# Editing an antibody Fv against ClpS

The surface covered by this antibody Fv lay across the helices and neighbouring loops of ClpS, the ATP-dependent Clp protease adapter protein from an Acidobacteriota bacterium. It mixed acidic side chains and exposed backbone with methionines and aromatic rings. All structures and binding effects described here were computed rather than measured, and may be mistaken.

Target: MVVLLNDDYTTMDFVIRVLETVFQKSPVEAYRVMMHVHVNGRGIAGVYPFEIAETKVDTVATMARDEGFPLKATIEES

Starting Fv: VH: EVQLQQSGAELVKPGASVKLSCTASGFTLKRFIIHWVKQRPEQGLEWIGRILPIFGRTKYDPKFQGKATITADTSSNSAYLQLSSLTSEDTAVYYCSRSDKFYPFDYWGQGTLVTVSA VL: DIQMTQSPSSLSASLGGKVTITCKASQDIYFLLAWYQHKPGKGPRLLIHYAFSLLPGIPSRFSGSGSGRDYSFSISNLEPEDIATYYCLQSWRGLTFGGGTKLEIK

Predicted structure:
């Protein structure tokens, strides 16, 4: 599992962009996952083979750094 | 009450620099994103850039790279826009605005008129 | 860069009528579009975010719709207080305002 972690600074718009571009969510699904992360402190962005999950976590980190946001993603076993 | 109070109007010569200020009251600057926006008559609104004051991280529209410098001072609860190498195209009203997590540009300052005139 | 084309640049309408303003993006922006009302002497006021969600306290006579590259904003039952310039804003990549629409009530 790739899990997104909530923070107080990353905008909704950026989280939605990450979910749509990195995790292939539809706009409706991206909004729902974003709200889940906000309400619960964390949310599942998707389930992938480990090497694919690592690439997605790295992509999230790169995108967040380029925008100046502290958004983090982690890998958790299901 | 959430307010963003901007510094007063500026009349400046071409080639000079100017530094505009934006002071927050009713909220702590470091918990928000602060943007600067340019409005010329009949040109509408142009995003200049933003700062995340808690991290000191900025991002600019490419059109304003090298023209604009955005800084913040969390101890004085203020953000600043510096414009360099002024030309007549820089004559505009400049707004500061905040964004929170969900609502972009939810509160705006009153605007600061900068007039660049020989 | 994402270009935002807002139409019309100005319009005039009657009290109690309905107006529709459009914004077209140069690429898909996936509902990351907001609508602002700007009156002289004040900073802009956010009305709608995520293409269709009204902010708290905004009357339901304001509405937004659209998808992909094409978005619309409507005001029904026009009131004198609606005289303003309206802007869209895309936030998919960077931040780009539309050119604005000046609304007058005749």
């Amino acid at each position: 599992m790739v899990v997104l972690l909530n923070d107080d600074y990353t905008t909704m718009d950026f989280v939605i962009r990450v979910l749509e571009t990195v995790f292939q969510k539809s706009p409706v699904e991206a909004y729902r996952v974003m709200m889940h992360v906000h309400v619960n402190g964390r949310g599942i962005a998707g389930v992938y083979p480990f090497e694919i999950a690592e690439t997605k976590v790295d992509t999230v980190a790169t995108m967040a750094r380029d925008e100046g946001f502290p958004l983090k993603a982690t890998i958790e076993e299901s | 009450e959430v307010q963003l109070q901007q510094s007063g109007a500026e009349l400046v010569k071409p080639g000079a620099s100017v530094k505009l200020s934006c002071t927050a009251s009713g909220f702590t600057l470091k918990r928000f994103i602060i943007h600067w926006v340019k409005q010329r008559p009949e040109q509408g609104l142009e995003w200049i850039g933003r700062i995340l004051p808690i991290f000191g991280r900025t991002k600019y529209d490419p059109k304003f790279q090298g023209k604009a410098t955005i800084t913040a001072d969390t101890s004085s609860n203020s953000a600043y826009l510096q414009l360099s190498s002024l030309t007549s195209e820089d004559t505009a009203v400049y707004y500061c605005s905040r964004s929170d997590k969900f609502y972009p540009f939810d509160y705006w300052g009153q605007g600061t008129l900068v007039t660049v005139s020989a | 860069d994402i270009q935002m084309t807002q139409s019309p640049s100005s319009l005039s309408a009657s009290l109690g009528g309905k107006v529709t303003i459009t914004c077209k993006a140069s690429q898909d922006i996936y509902f990351l579009l907001a609508w602002y009302q700007h009156k002289p002497g004040k900073g802009p006021r956010l009305l709608i975010h995520y293409a269709f969600s009204l902010l708290p306290g905004i009357p339901s006579r304001f509405s937004g719709s659209g998808s992909g590259r094409d978005y619309s904003f409507s005001i029904s039952n026009l009131e004198p207080e609606d005289i303003a310039t309206y802007y869209c804003l895309q936030s998919w990549r960077g931040l780009t305002f539309g050119g604005g629409t000046k609304l007058e009530i005749k």

Binder residues are marked HC (heavy chain) or LC (light chain), and unmarked residues belong to ClpS. Numbering is sequential along each chain, not by an antibody scheme. Each mutant was built from and compared with the incumbent, the best design up to then.

## CDR-H2 and the target's loops

HC I54K and HC R57T, both in CDR-H2, left computed binding about level, and the starting design stayed. The lysine kept isoleucine's packing against Y9 and added a hydrogen bond to it. The threonine, like the arginine, lay against G68 and bonded to its backbone.

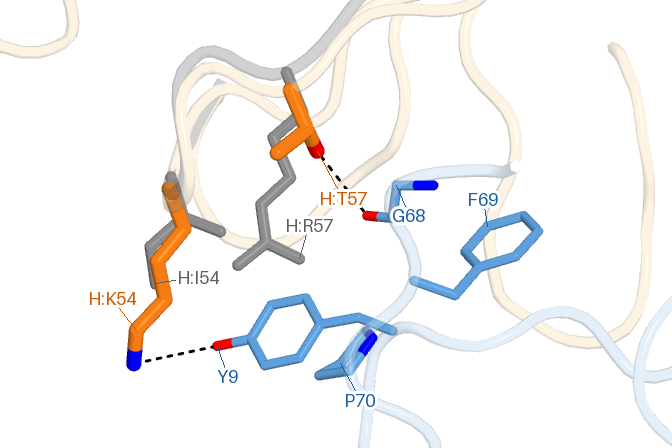
HC I54K and HC R57T near Y9, G68, F69 and P70, with old side chains gray, new ones orange and target residues blue. Only one of the repeated predictions is pictured each time, with dashes for its possible hydrogen bonds; a bond that most other predictions lack is treated as absent in the text.

## The light chain, CDR-H3 and the helices

With LC F31W in CDR-L1 and LC S91T in CDR-L3, computed binding went up, and both edits were carried forward. The larger ring extended its contact from P27 to V28, while the threonine preserved serine's packing and hydrogen bond with D13. Extra nonpolar surface may have helped, though neither edit was tested alone.

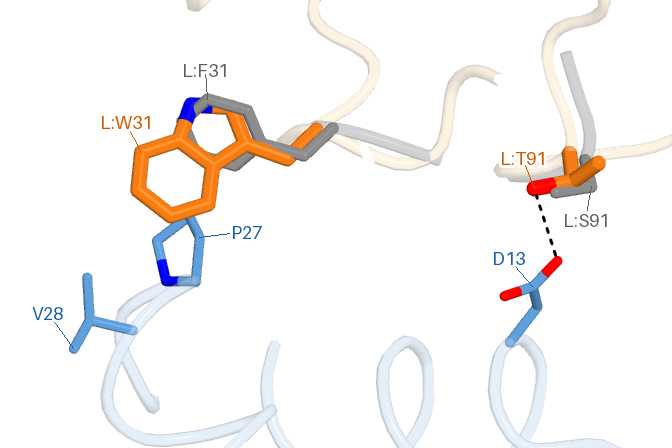
LC F31W and LC S91T with D13, P27 and V28.

The CDR-L3 mutant with LC R93Y and LC L95Y was predicted to bind more tightly and became the incumbent. The arginine had sat near the target's R17, positive against positive, whereas the tyrosine packed against it. Relief of repulsion was a plausible cause, but LC L95Y could have contributed indirectly, although neither residue there steadily touched ClpS. Elsewhere, HC K59 gained a hydrogen bond to the D66 backbone and LC H49 lost one to D13.

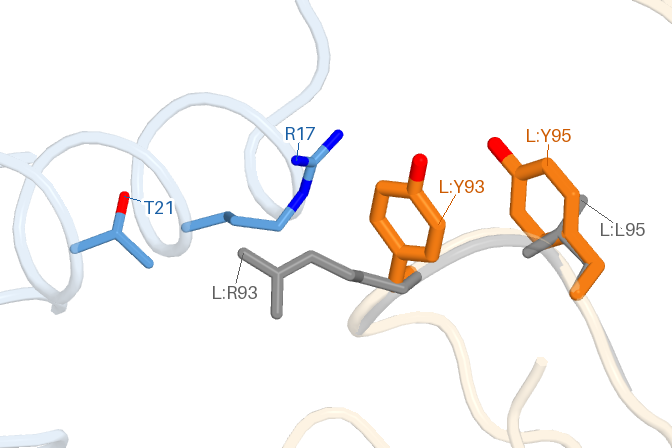
LC R93Y and LC L95Y with R17 and T21.

Combining HC K101S in CDR-H3 with LC Y93G was predicted to be damaging, and the pair was dropped. The lysine had hydrogen-bonded to N6, H38 and the D7 backbone; serine retained only the main-chain bond to M12. The glycine scarcely reached R17. Either loss could have mattered.

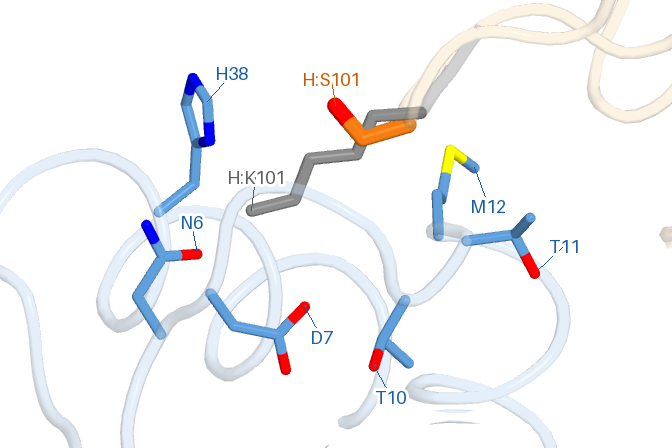
HC K101S among N6, D7, T10, T11, M12 and H38.

LC W31N was predicted to be tolerated, with no gain to displace the incumbent. Asparagine made no lasting contact where tryptophan had covered P27 and V28, and LC Y50 lost its contacts with I16 and the P27 backbone. The large ring therefore seemed dispensable in this background.

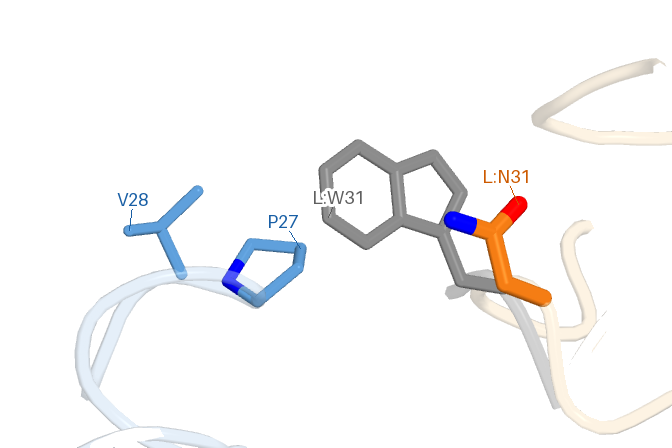
LC W31N beside P27 and V28.

LC L32Y, next along CDR-L1, sent computed binding sharply down and was discarded. Tyrosine kept leucine's contacts with D13 and I16 and also reached M12, while LC W92 picked up I16. However, LC W31 lost V28, LC Y50 lost I16, and HC R57 lost its bond to G68. The ring probably crowded a space that fitted leucine, disturbing its neighbours.

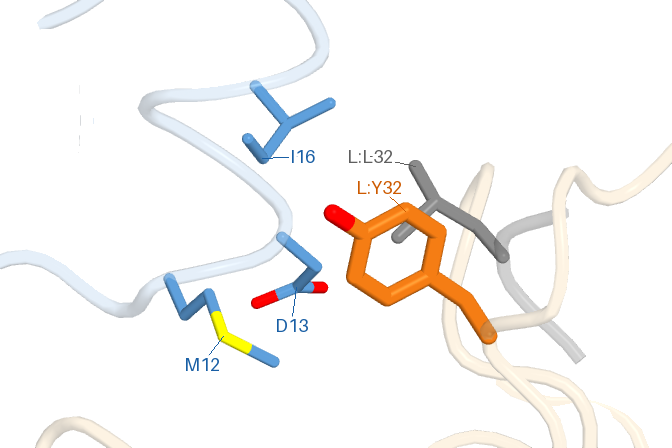
LC L32Y with M12, D13 and I16.

## Around Y9, I16 and D66 to P70

The CDR-H2 mutant HC F55N was predicted to bind more weakly and was set aside. Phenylalanine had packed against Y9 and P70; asparagine instead hydrogen-bonded to the G68 backbone. HC R57 switched its backbone bond from G68 to R65, HC R50 came off F69, and HC K59 lost its bond to D66. A polar contact apparently could not replace the nonpolar cover.

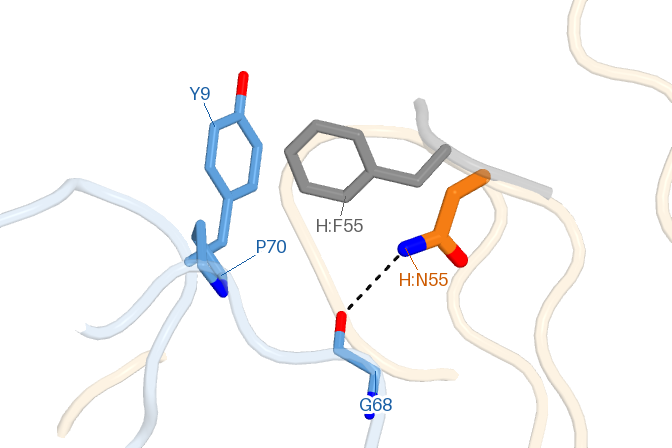
HC F55N with Y9, G68 and P70.

HC K59R made no appreciable difference to computed binding, so lysine stayed. Both of these long, positive CDR-H2 side chains lay along E67, formed a salt bridge with it and bonded to the D66 backbone.

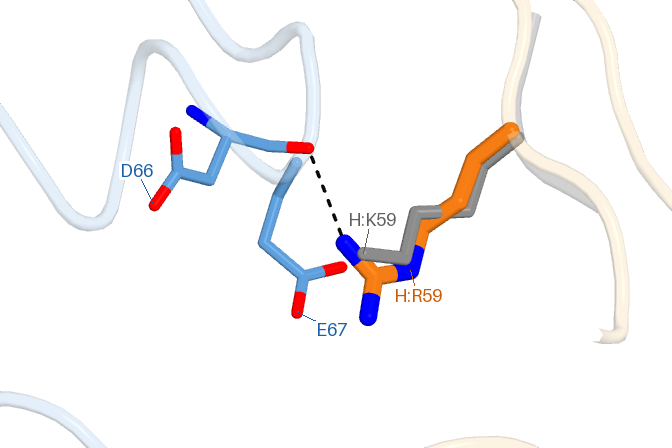
HC K59R beside D66 and E67.

Computed binding went down with HC F55V, which was not kept. Valine made no stable contact with ClpS, and the backbone bonds of HC R57 and HC K59 changed as they had with asparagine. Being hydrophobic was seemingly insufficient without the reach to meet Y9 and P70.

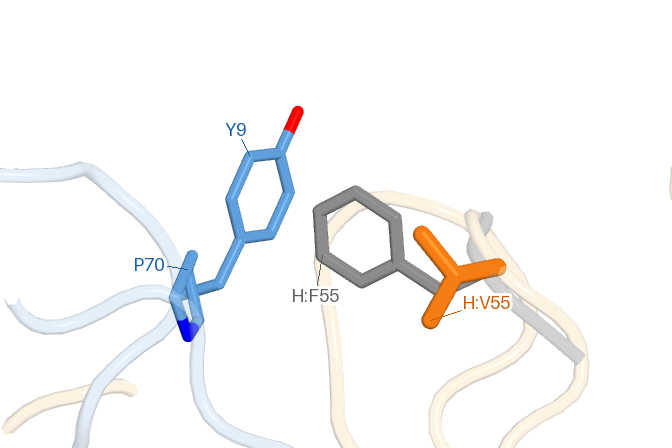
HC F55V with Y9 and P70.

Pairing HC F55V with LC L32E was predicted to be severely damaging, and the incumbent stood. No reliable bound arrangement emerged, so the new contacts could not be read. Since valine alone had cost less, the glutamate probably added harm, perhaps by putting a negative charge where leucine had touched acidic D13 and nonpolar I16.

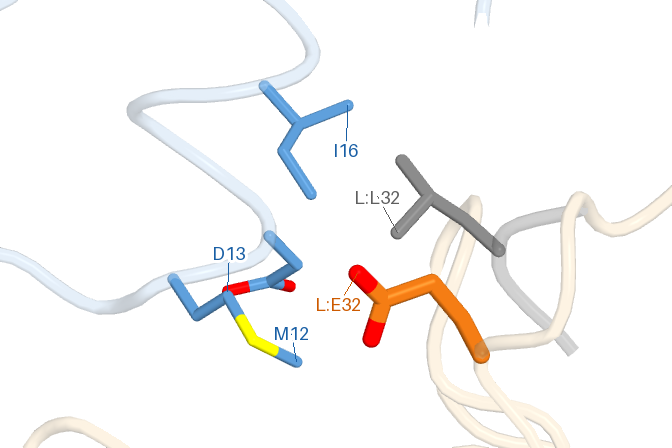
LC L32E with M12, D13 and I16.

HC I33L, in CDR-H1, was predicted to be tolerated but was not adopted. Leucine packed against F69 as isoleucine had, while HC L52 shifted from F69 to Y9. Either aliphatic shape appeared to suit this aromatic patch.

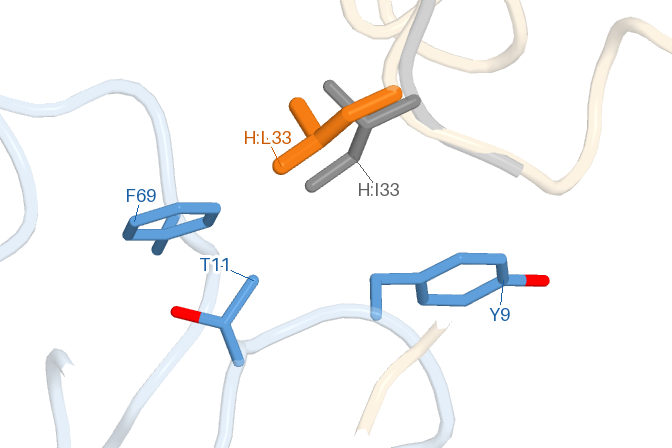
HC I33L near Y9, T11 and F69.

## Around M12, R17 and E20

The CDR-H3 edit HC F102V lowered computed binding and was rejected. Phenylalanine had nestled among M12, M34, M35 and H38, but valine reached only M12. HC K101 gained packing against D8 but lost its bond to H38, and LC Y50 lost M12. Flexible methionines pack well around aromatic rings, and valine probably left this pocket underfilled.

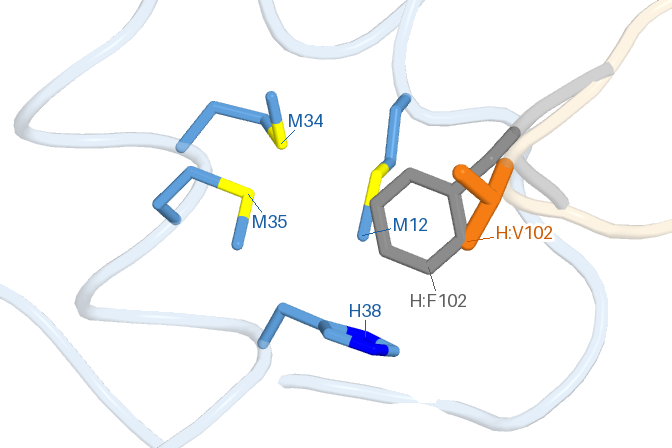
HC F102V among M12, M34, M35 and H38.

LC Y30S, in CDR-L1, was predicted to be advantageous and gave a new incumbent. Tyrosine had rested against E20 and P27, whereas serine hydrogen-bonded to E20. The gain came even though LC Y50 lost its contacts with I16 and the P27 backbone. A small hydroxyl side chain may have suited the carboxylate better than a ring that screened it from water.

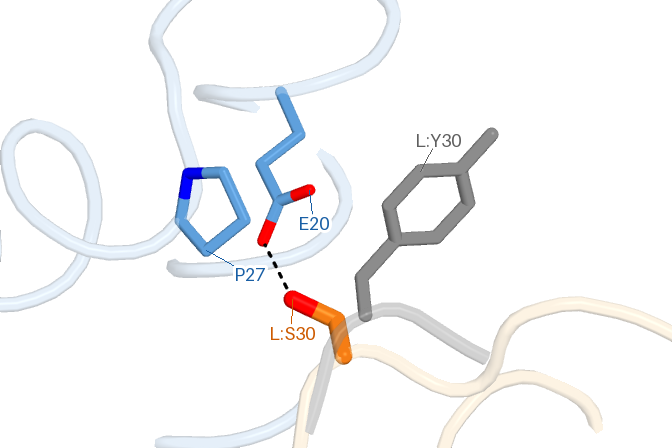
LC Y30S beside E20 and P27.

LC Y50F in CDR-L2, together with LC Y93D, left computed binding much the same, and neither was retained. Phenylalanine kept tyrosine's packing on M12 and Y31 and added I16. Aspartate still touched R17 and formed a salt bridge with it, but also sat near the like-charged E67. HC K59 gained a salt bridge to E67, while the backbone bonds from HC K59 to D66 and HC R57 to G68 disappeared. These changes may have cancelled out.

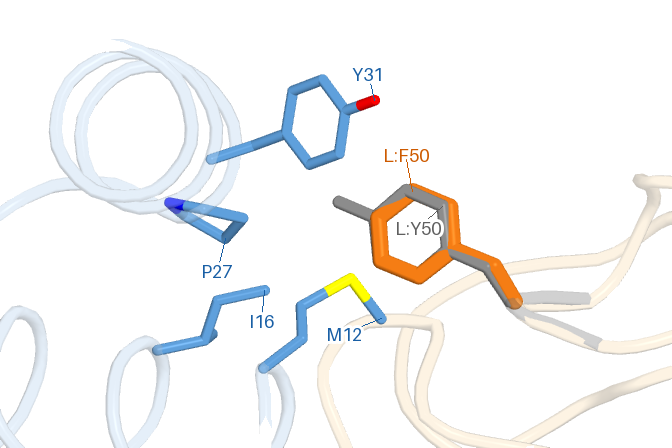
LC Y50F with M12, I16, P27 and Y31.

The mutant carrying HC I54L and HC K101G was predicted to bind far more weakly and was abandoned. Leucine preserved the packing against Y9, but glycine kept only the main-chain bond to M12, giving up N6, D7 and H38. HC F102 also lost M34 and H38, and HC I33 lost F69. Removing the lysine and loosening CDR-H3 was the likelier cause, although the glycine was not tested alone.

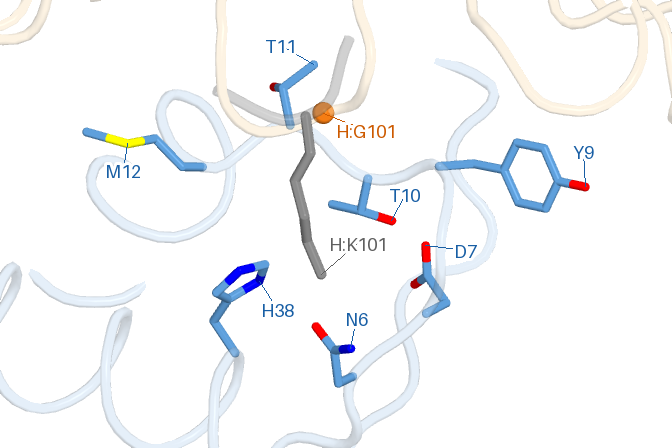
HC K101G among N6, D7, Y9, T10, T11, M12 and H38.

## The Y9 loop and the D13 to E20 helix

HC I54K with HC F55L was predicted to be tolerated, leaving the incumbent in place. Unlike valine or asparagine, leucine maintained contact with Y9 and P70. The lysine packed on Y9 and bonded to it through its own backbone. HC K30, HC I33 and HC L52 also gained contact with Y9, while HC R57 lost its bond to G68 and HC K101 its bond to H38. In this pairing, an aromatic ring at HC 55 appeared unnecessary.

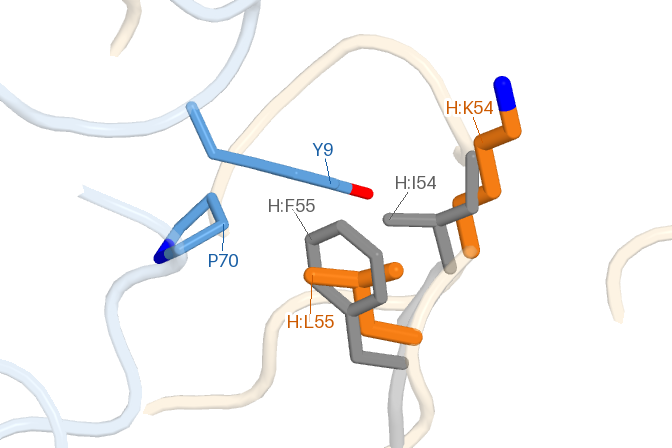
HC I54K and HC F55L with Y9 and P70.

LC S30Y and LC T91S, both returns to starting residues, brought computed binding down and were not kept. Tyrosine replaced the hydrogen bond to E20 with packing, and serine still bonded to D13 but no longer packed against it. New contacts from HC K59 to E67, LC H49 to M12 and LC Y50 to I16 did not compensate. This agreed with the earlier result at LC 30, leaving the share of LC 91 unresolved.

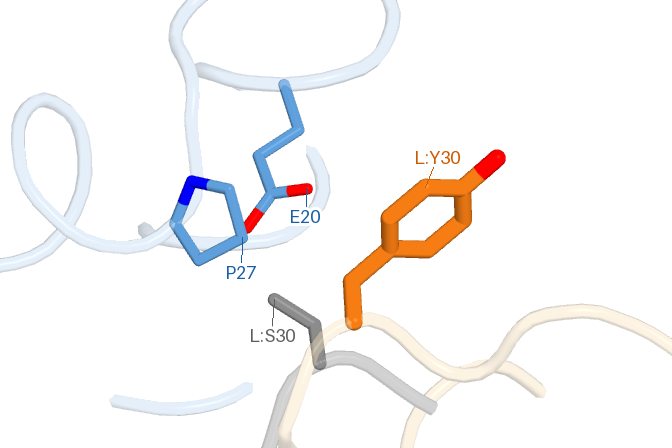
LC S30Y beside E20 and P27.

## The whole interface

The best design carried LC Y30S, LC F31W, LC S91T, LC R93Y and LC L95Y, with the HC unchanged. It was predicted to bind far more tightly than the starting Fv, through a confidently modelled interface.

Final Fv: VH: EVQLQQSGAELVKPGASVKLSCTASGFTLKRFIIHWVKQRPEQGLEWIGRILPIFGRTKYDPKFQGKATITADTSSNSAYLQLSSLTSEDTAVYYCSRSDKFYPFDYWGQGTLVTVSA VL: DIQMTQSPSSLSASLGGKVTITCKASQDISWLLAWYQHKPGKGPRLLIHYAFSLLPGIPSRFSGSGSGRDYSFSISNLEPEDIATYYCLQTWYGYTFGGGTKLEIK

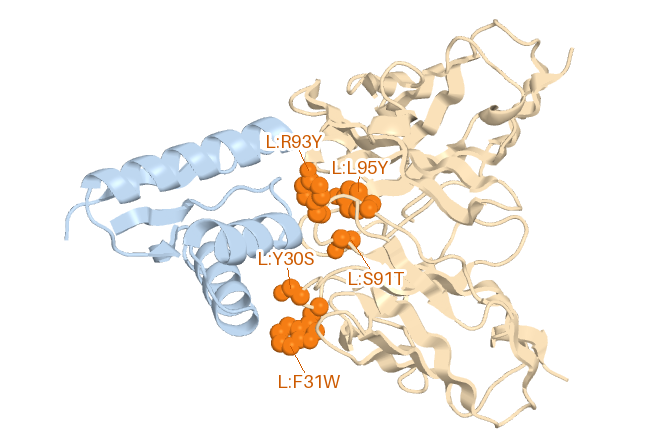
The final complex, with ClpS pale blue, the Fv pale orange and side chains that differ from the start as orange spheres.

The predictions favored a large ring at HC 102 for the pocket of M12, M34, M35 and H38, and a hydrophobic side chain at HC 55 long enough to span Y9 and P70. They also favored lysine at HC 101, reaching N6, D7 and H38, though only paired edits supported this. On the LC, they favored leucine at 32 against D13 and I16, serine at 30 facing E20, a hydroxyl at 91 for D13, and a residue without positive charge at 93 beside R17.

HC R50 against E67 and LC W92 against R17, E20 and T21 also formed part of the interface but were never varied. LC 31 and HC 33, 54, 57 and 59 accepted the alternatives tried. The changes to avoid, by these predictions, were bulk or negative charge at LC 32, a return to tyrosine at LC 30, and short side chains at HC 55, HC 102 and probably HC 101.